The target was an Imm1 family immunity protein from Polymorphospora. Its site was a surface of strands and loops, with exposed aromatic side chains and an acidic patch.

Target sequence: MKFAVQWGRNAAVPVATVEELDTVLDHITDERRPQMVNLFNPDHGDPWDEQRILQIGLGNPDRSFAYLDPDQVWAVDPTLEPASEPIWFNYGGTPTEYSTARTRIHPATARQAARDFLTTDGQRPGHIDWQPMTGQV

Starting nanobody (VHH): QVQLVESGGGLVQAGGSLRLSCAASGITSRNVTIGWYRQAPGKERELVAGIIVSTGITYYADSVKGRFTISRDNAKNTVYLQMNSLKPEDTAVYYCAAWSIRSFKPEYWGQGTQVTVSS

Backbone model:
Amino acid sequence: MKFAVQWGRNAAVPVATVEELDTVLDHITDERRPQMVNLFNPDHGDPWDEQRILQIGLGNPDRSFAYLDPDQVWAVDPTLEPASEPIWFNYGGTPTEYSTARTRIHPATARQAARDFLTTDGQRPGHIDWQPMTGQV
Amino acid sequence: QVQLVESGGGLVQAGGSLRLSCAASGITSRNVTIGWYRQAPGKERELVAGIIVSTGITYYADSVKGRFTISRDNAKNTVYLQMNSLKPEDTAVYYCAAWSIRSFKPEYWGQGTQVTVSS
């Protein structure tokens, strides 16, 4: 089971265990800039072909997102109302606004989704509501 | 494999509009960005705009915000750049480019299309 974590313009960092994953995610959070973080199998062949990826937001203290491809679904905490305004995360070196509909989980939920994705060998994390939200910017 | 083909360039007077198209093929991942760079004579290529395929989120260089709009046809993997209120300083060769989440720098480029804005 092989996964890697990628954020900003950094090379992807391989992770094999929850401990290794959490160490990398702590480092990203400590950089004090909200980041979109990719988790994927680095041994998947051509990055231009469809591949399984989890994307999460880290670094905002109250709100985050989790997105699964190719499922095209976003994690939602049904008890957490949409924020009053969009929240930004750095996407590959670029500050990027995420809509209030897409930022409806707490950071702890996003981190747990990453752990579940790794431990299930890339399956959709359980015990999270996932909703399709295509086309929203 | 991956191919990007631009169209829509030309000569236009200042204040006018043009629409560039980029037909992309060989890309089935949604975890890519397709966008536009431009290169004016004697200058380096610079990012103009990008669209993240998976989320539809767009970016713009400060110099074009409010004047240029990037969009994507969901069905055809075609990306458009609508350029309004064109200025002579927008004169450049415009390149479609694509980059993946693994490097976030362009790996594929189109041939380029000339945009010339006369005063």

Numbering runs sequentially along each chain, not by an antibody scheme. All structures and mutation effects came from computation rather than experiment.

With R to S at position 30, the binder was predicted to hold the target more firmly. This CDR1 arginine had formed salt bridges with target E50 and D69, whereas serine simply hydrogen-bonded to D69. Binder N31 gained a bond to the backbone of target D49, so the smaller residue may have let the loop settle better. The mutation was kept.

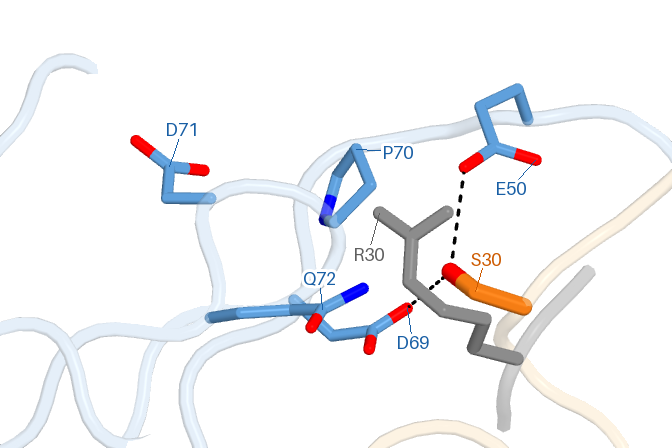
R to S at position 30 near target E50, D69 and Q72, with the old side chain gray, the new one orange and target residues blue. Here and below, any dashes link polar atoms that lie close in one sampled model; the text goes by what most predictions agree on, which may be fewer bonds.

Introducing G to S at position 56, I to D at 101 and E to P at 107 sharply lowered predicted binding. In CDR3, residue 101 lost its backbone hydrogen bonds and its contact with target I53, while proline gave up the hold on target W48. Either loss could have mattered, and the mutations were dropped.

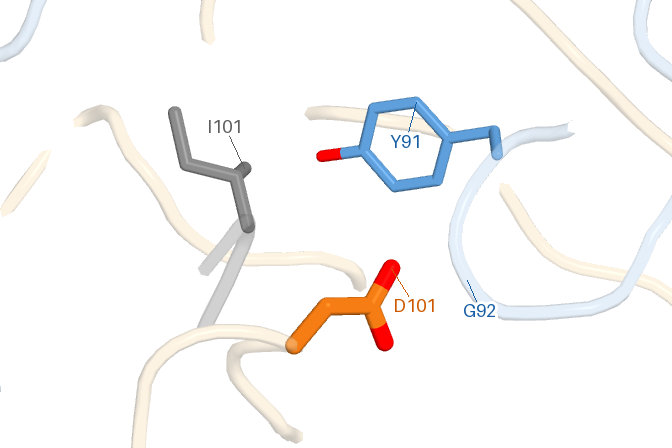
I to D at position 101 near target Y91 and G92, with the old binder laid onto the new pose.

Relative to the best design so far, R to L at position 102 did essentially nothing to computed binding. Leucine lost this CDR3 arginine's bond to the backbone of target H44, but still lay against F40 and I53 and added N38. Nonpolar contact apparently sufficed here. The candidate was not adopted.

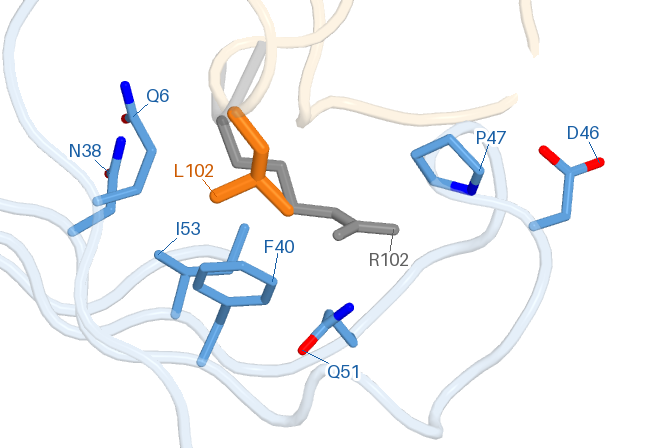
R to L at position 102 beside target N38, F40 and I53.

With Y to R at position 59, I to L at 101 and R to N at 102, the modelled binder held the target less firmly. It sat in a different orientation: CDR2 residue 59 left target Y91, T94 and T96 for a salt bridge with D69, and binder residue 102 moved from target F40 toward Y67 and W74. The rearrangement obscured individual effects, and nothing was kept.

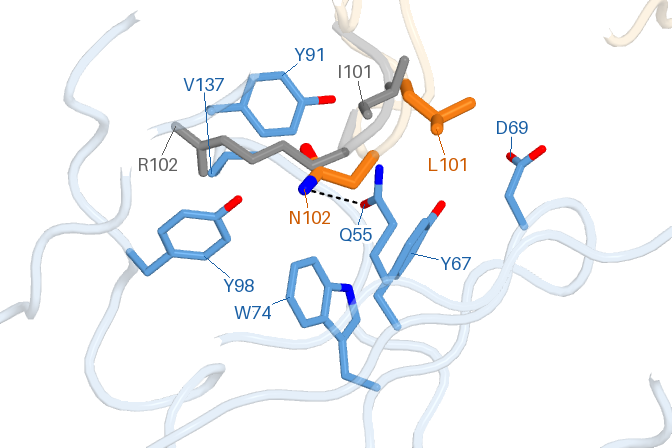
R to N at position 102 and I to L at 101 near target Q55, Y67 and W74, with the old binder laid onto the new pose.

Introducing I to V at position 101 and F to M at 104 lowered predicted binding. Valine lost the backbone bond to target Y91, and methionine retained target Y91 and G92 but not Q6. A flexible chain may have replaced the flat ring poorly, though neither mutation was tested alone. The pair was set aside.

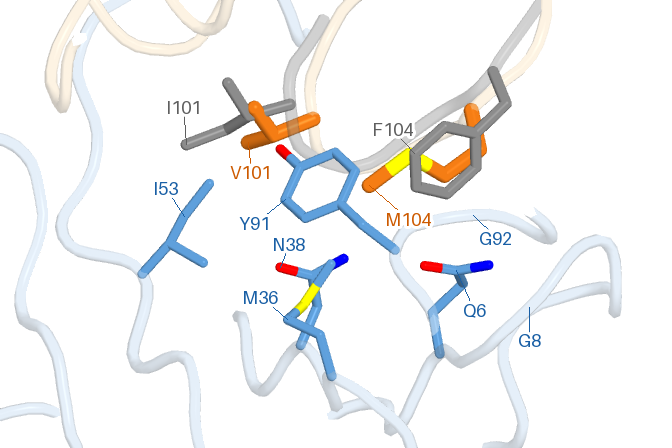
F to M at position 104 and I to V at 101 among target Q6, N38, I53 and Y91.

The candidate with T to I at position 33 and Y to N at 108 reduced computed binding and was discarded. Isoleucine made fuller contact with target Y91, but at the end of CDR3, asparagine scarcely reached target W48, where tyrosine had rested. Losing that aromatic contact plausibly outweighed the gain.

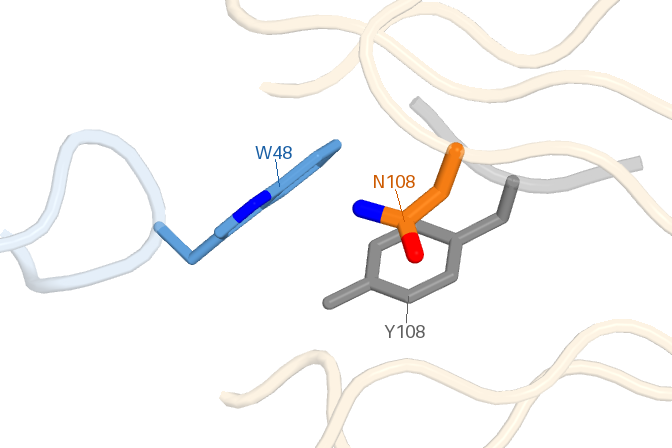
Y to N at position 108 beside target W48.

With T to V at position 28, G to R at 56 and I to W at 57, the binder was predicted to hold the target far less firmly. Binder I57 had lain against target W74 and Y98, so two bulky CDR2 replacements may have been hard to accommodate. The candidate could not be placed reliably, leaving the cause uncertain, and was dropped.

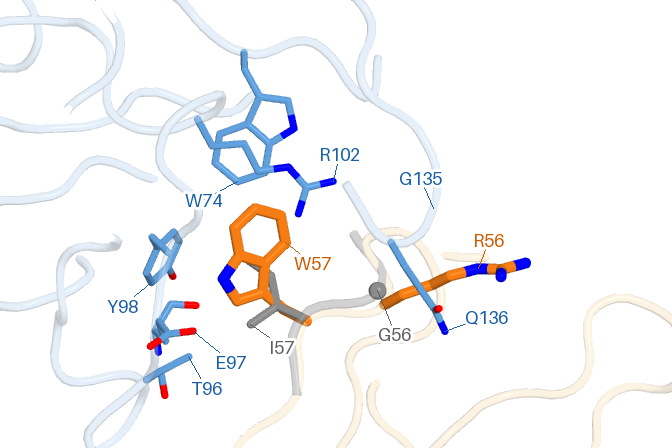
I to W at position 57 and G to R at 56 near target W74, Y98 and G135, with the variant laid onto the earlier pose.

Introducing I to A at position 52, I to V at 101 and R to L at 102 raised predicted binding. Alanine in CDR2 largely withdrew from target Y91, valine kept the backbone bond to target N38, and leucine covered target N38, F40 and I53. Binder N31 gained hydrogen bonds to target Q51 and D69. Trimming side chains may have improved the overall fit, although the leucine alone had made little difference. All three were carried forward.

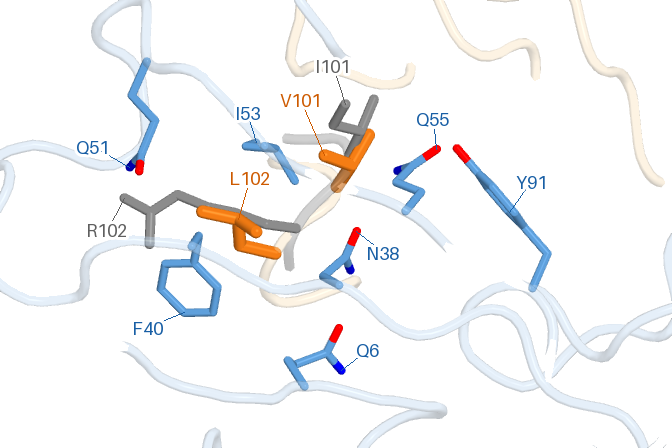
R to L at position 102 and I to V at 101 near target N38, F40 and I53.

Against this new best design, N to Q at position 31 with T to D at 33 improved computed binding. The longer glutamine preserved the bonds to target Q51 and D69 while adding close contact with E50 and D69. Aspartate hydrogen-bonded to target Y91, which threonine had only grazed, and binder framework residue Y37 bonded to target R9. Both CDR1 mutations were kept, their contributions unresolved.

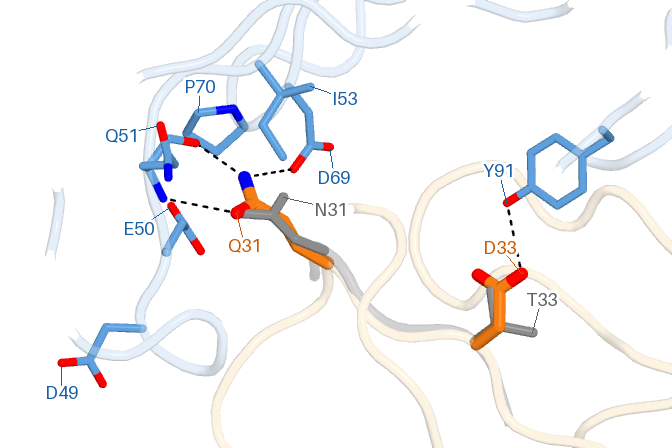
N to Q at position 31 and T to D at 33 with target E50, Q51, D69 and Y91.

With D to Y at position 33 and G to T at 56, the modelled binder held the target much less firmly. Tyrosine touched target Y91 without the hydrogen bond, and binder Y37 lost target R9. Threonine made little contact, so the bulky replacement at 33 seemed the likelier cause. Neither was retained.

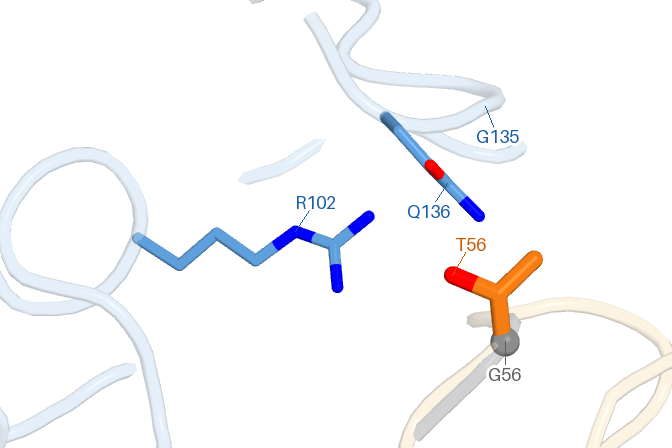
G to T at position 56 near target R102, G135 and Q136.

Introducing V to N at position 32 left predicted binding intact. Both side chains rested against target W48, suggesting that this CDR1 contact tolerated a polar residue of similar size. Valine stayed.

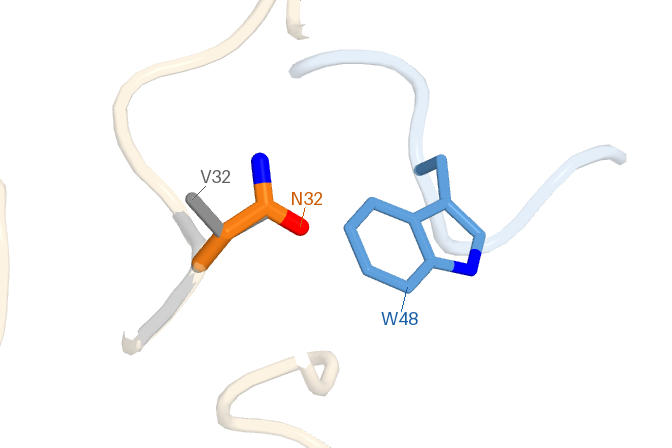
V to N at position 32 beside target W48.

Combining Q to D at position 31, G to T at 56 and P to E at 106 reduced computed binding. Aspartate brought a negative charge close to target E50 and D69, where neutral glutamine had fitted. Repulsion probably outweighed a new salt bridge from binder E106 to target R9, and the candidate was rejected.

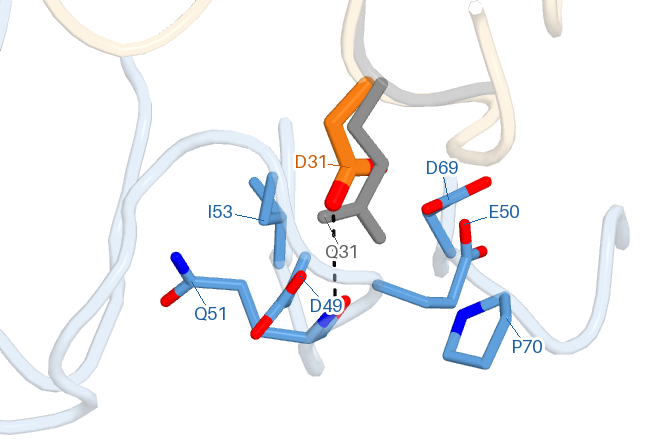
Q to D at position 31 near target E50, Q51 and D69.

With T to V at position 55, the binder was expected to hold the target less firmly. This CDR2 residue still touched target Y67 and W74 and bonded through its backbone to target R102, so its contacts did not explain the decline. Threonine, whose hydroxyl may have suited the partly polar surroundings better than a methyl, stayed.

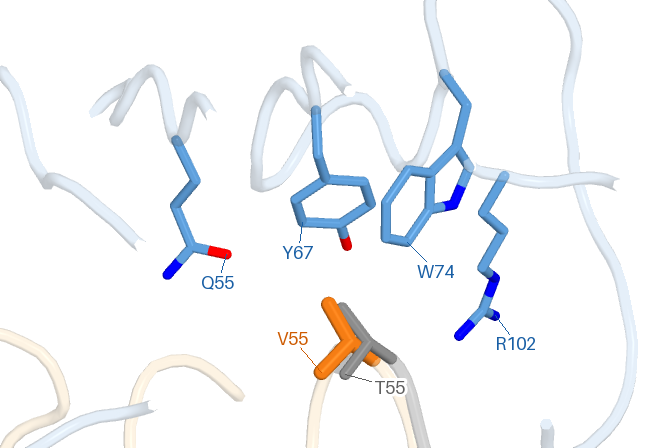
T to V at position 55 among target Y67, W74 and R102.

Introducing T to E at position 55 and F to L at 104 lowered predicted binding. Glutamate added a salt bridge to target R102 and a hydrogen bond to W74, but leucine left target M36, Y91 and G92 for R9. Binder V101 also lost its bond to target N38. Removing the ring may have cost more than glutamate supplied, and both were dropped.

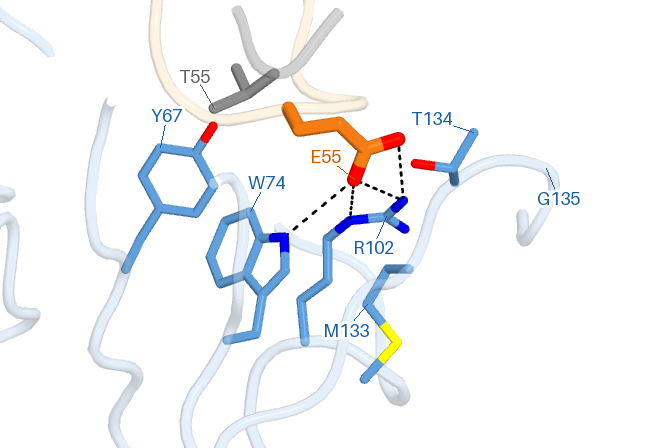
T to E at position 55 beside target Y67, W74 and R102.

Relative to the best design so far, S to E at position 29, T to I at 55 and P to D at 106 greatly reduced computed binding. Isoleucine preserved threonine's contacts, but glutamate lay against target W48 and the like-charged E50. Binder A98 lost contact with target W48, and binder E107 its hydrogen bond there. The added acids may have disturbed the fit around this acidic loop, and the set was discarded.

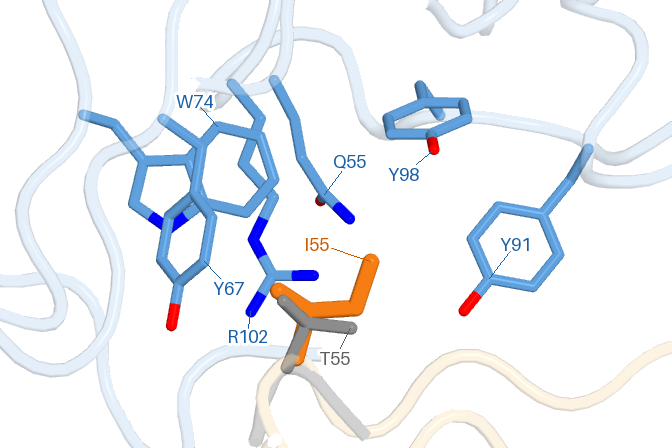
T to I at position 55 near target Y67, W74 and R102.

With D to N at position 33, G to T at 56 and Y to T at 59, the modelled binder held the target about as firmly. Asparagine preserved the bond to target Y91, suggesting that hydrogen bonding mattered more than charge. Binder T59 lost target Y91 but bonded to T96, and binder T56 touched target G135. The candidate was not adopted.

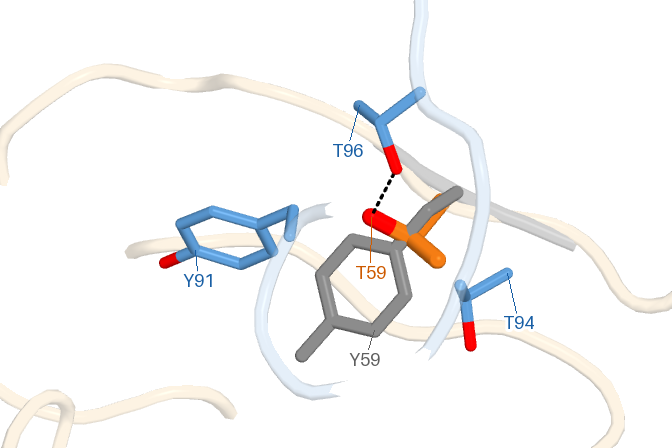
Y to T at position 59 beside target Y91, T94 and T96.

The best design overall carried R to S at position 30, N to Q at 31, T to D at 33, I to A at 52, I to V at 101 and R to L at 102. Its predicted binding was far better than the starting design's, and its interface was modelled with confidence.

Final sequence: QVQLVESGGGLVQAGGSLRLSCAASGITSSQVDIGWYRQAPGKERELVAGIAVSTGITYYADSVKGRFTISRDNAKNTVYLQMNSLKPEDTAVYYCAAWSVLSFKPEYWGQGTQVTVSS

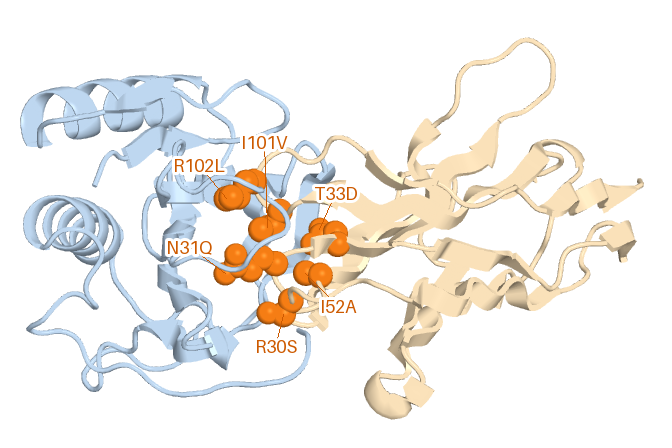
The final complex, with the target pale blue, the binder pale orange and the mutated side chains as orange spheres.

The predictions favored neutral hydrogen-bonding residues at the target's acidic patch around E50 and D69, namely serine at binder position 30 and glutamine at 31, along with aspartate or asparagine at 33 to bond to target Y91. In CDR3, they favored V101 bonding to target N38 and L102 covering target F40 and I53, in combination with a small A52 in CDR2. Binder F104 lay against target Y91 and G92, while binder V32, E107 and Y108 surrounded target W48. Threonine was preferred at binder position 55, against target Y67 and W74.

The predictions disfavored valine at binder position 55 and, on evidence from combined mutations only, acids at 29, 31 or 101, bulky residues at 33 or at 56 and 57 together, and loss of the rings at 104 or 108. Extra salt bridges did not rescue candidates that gave up close fit or brought like charges together.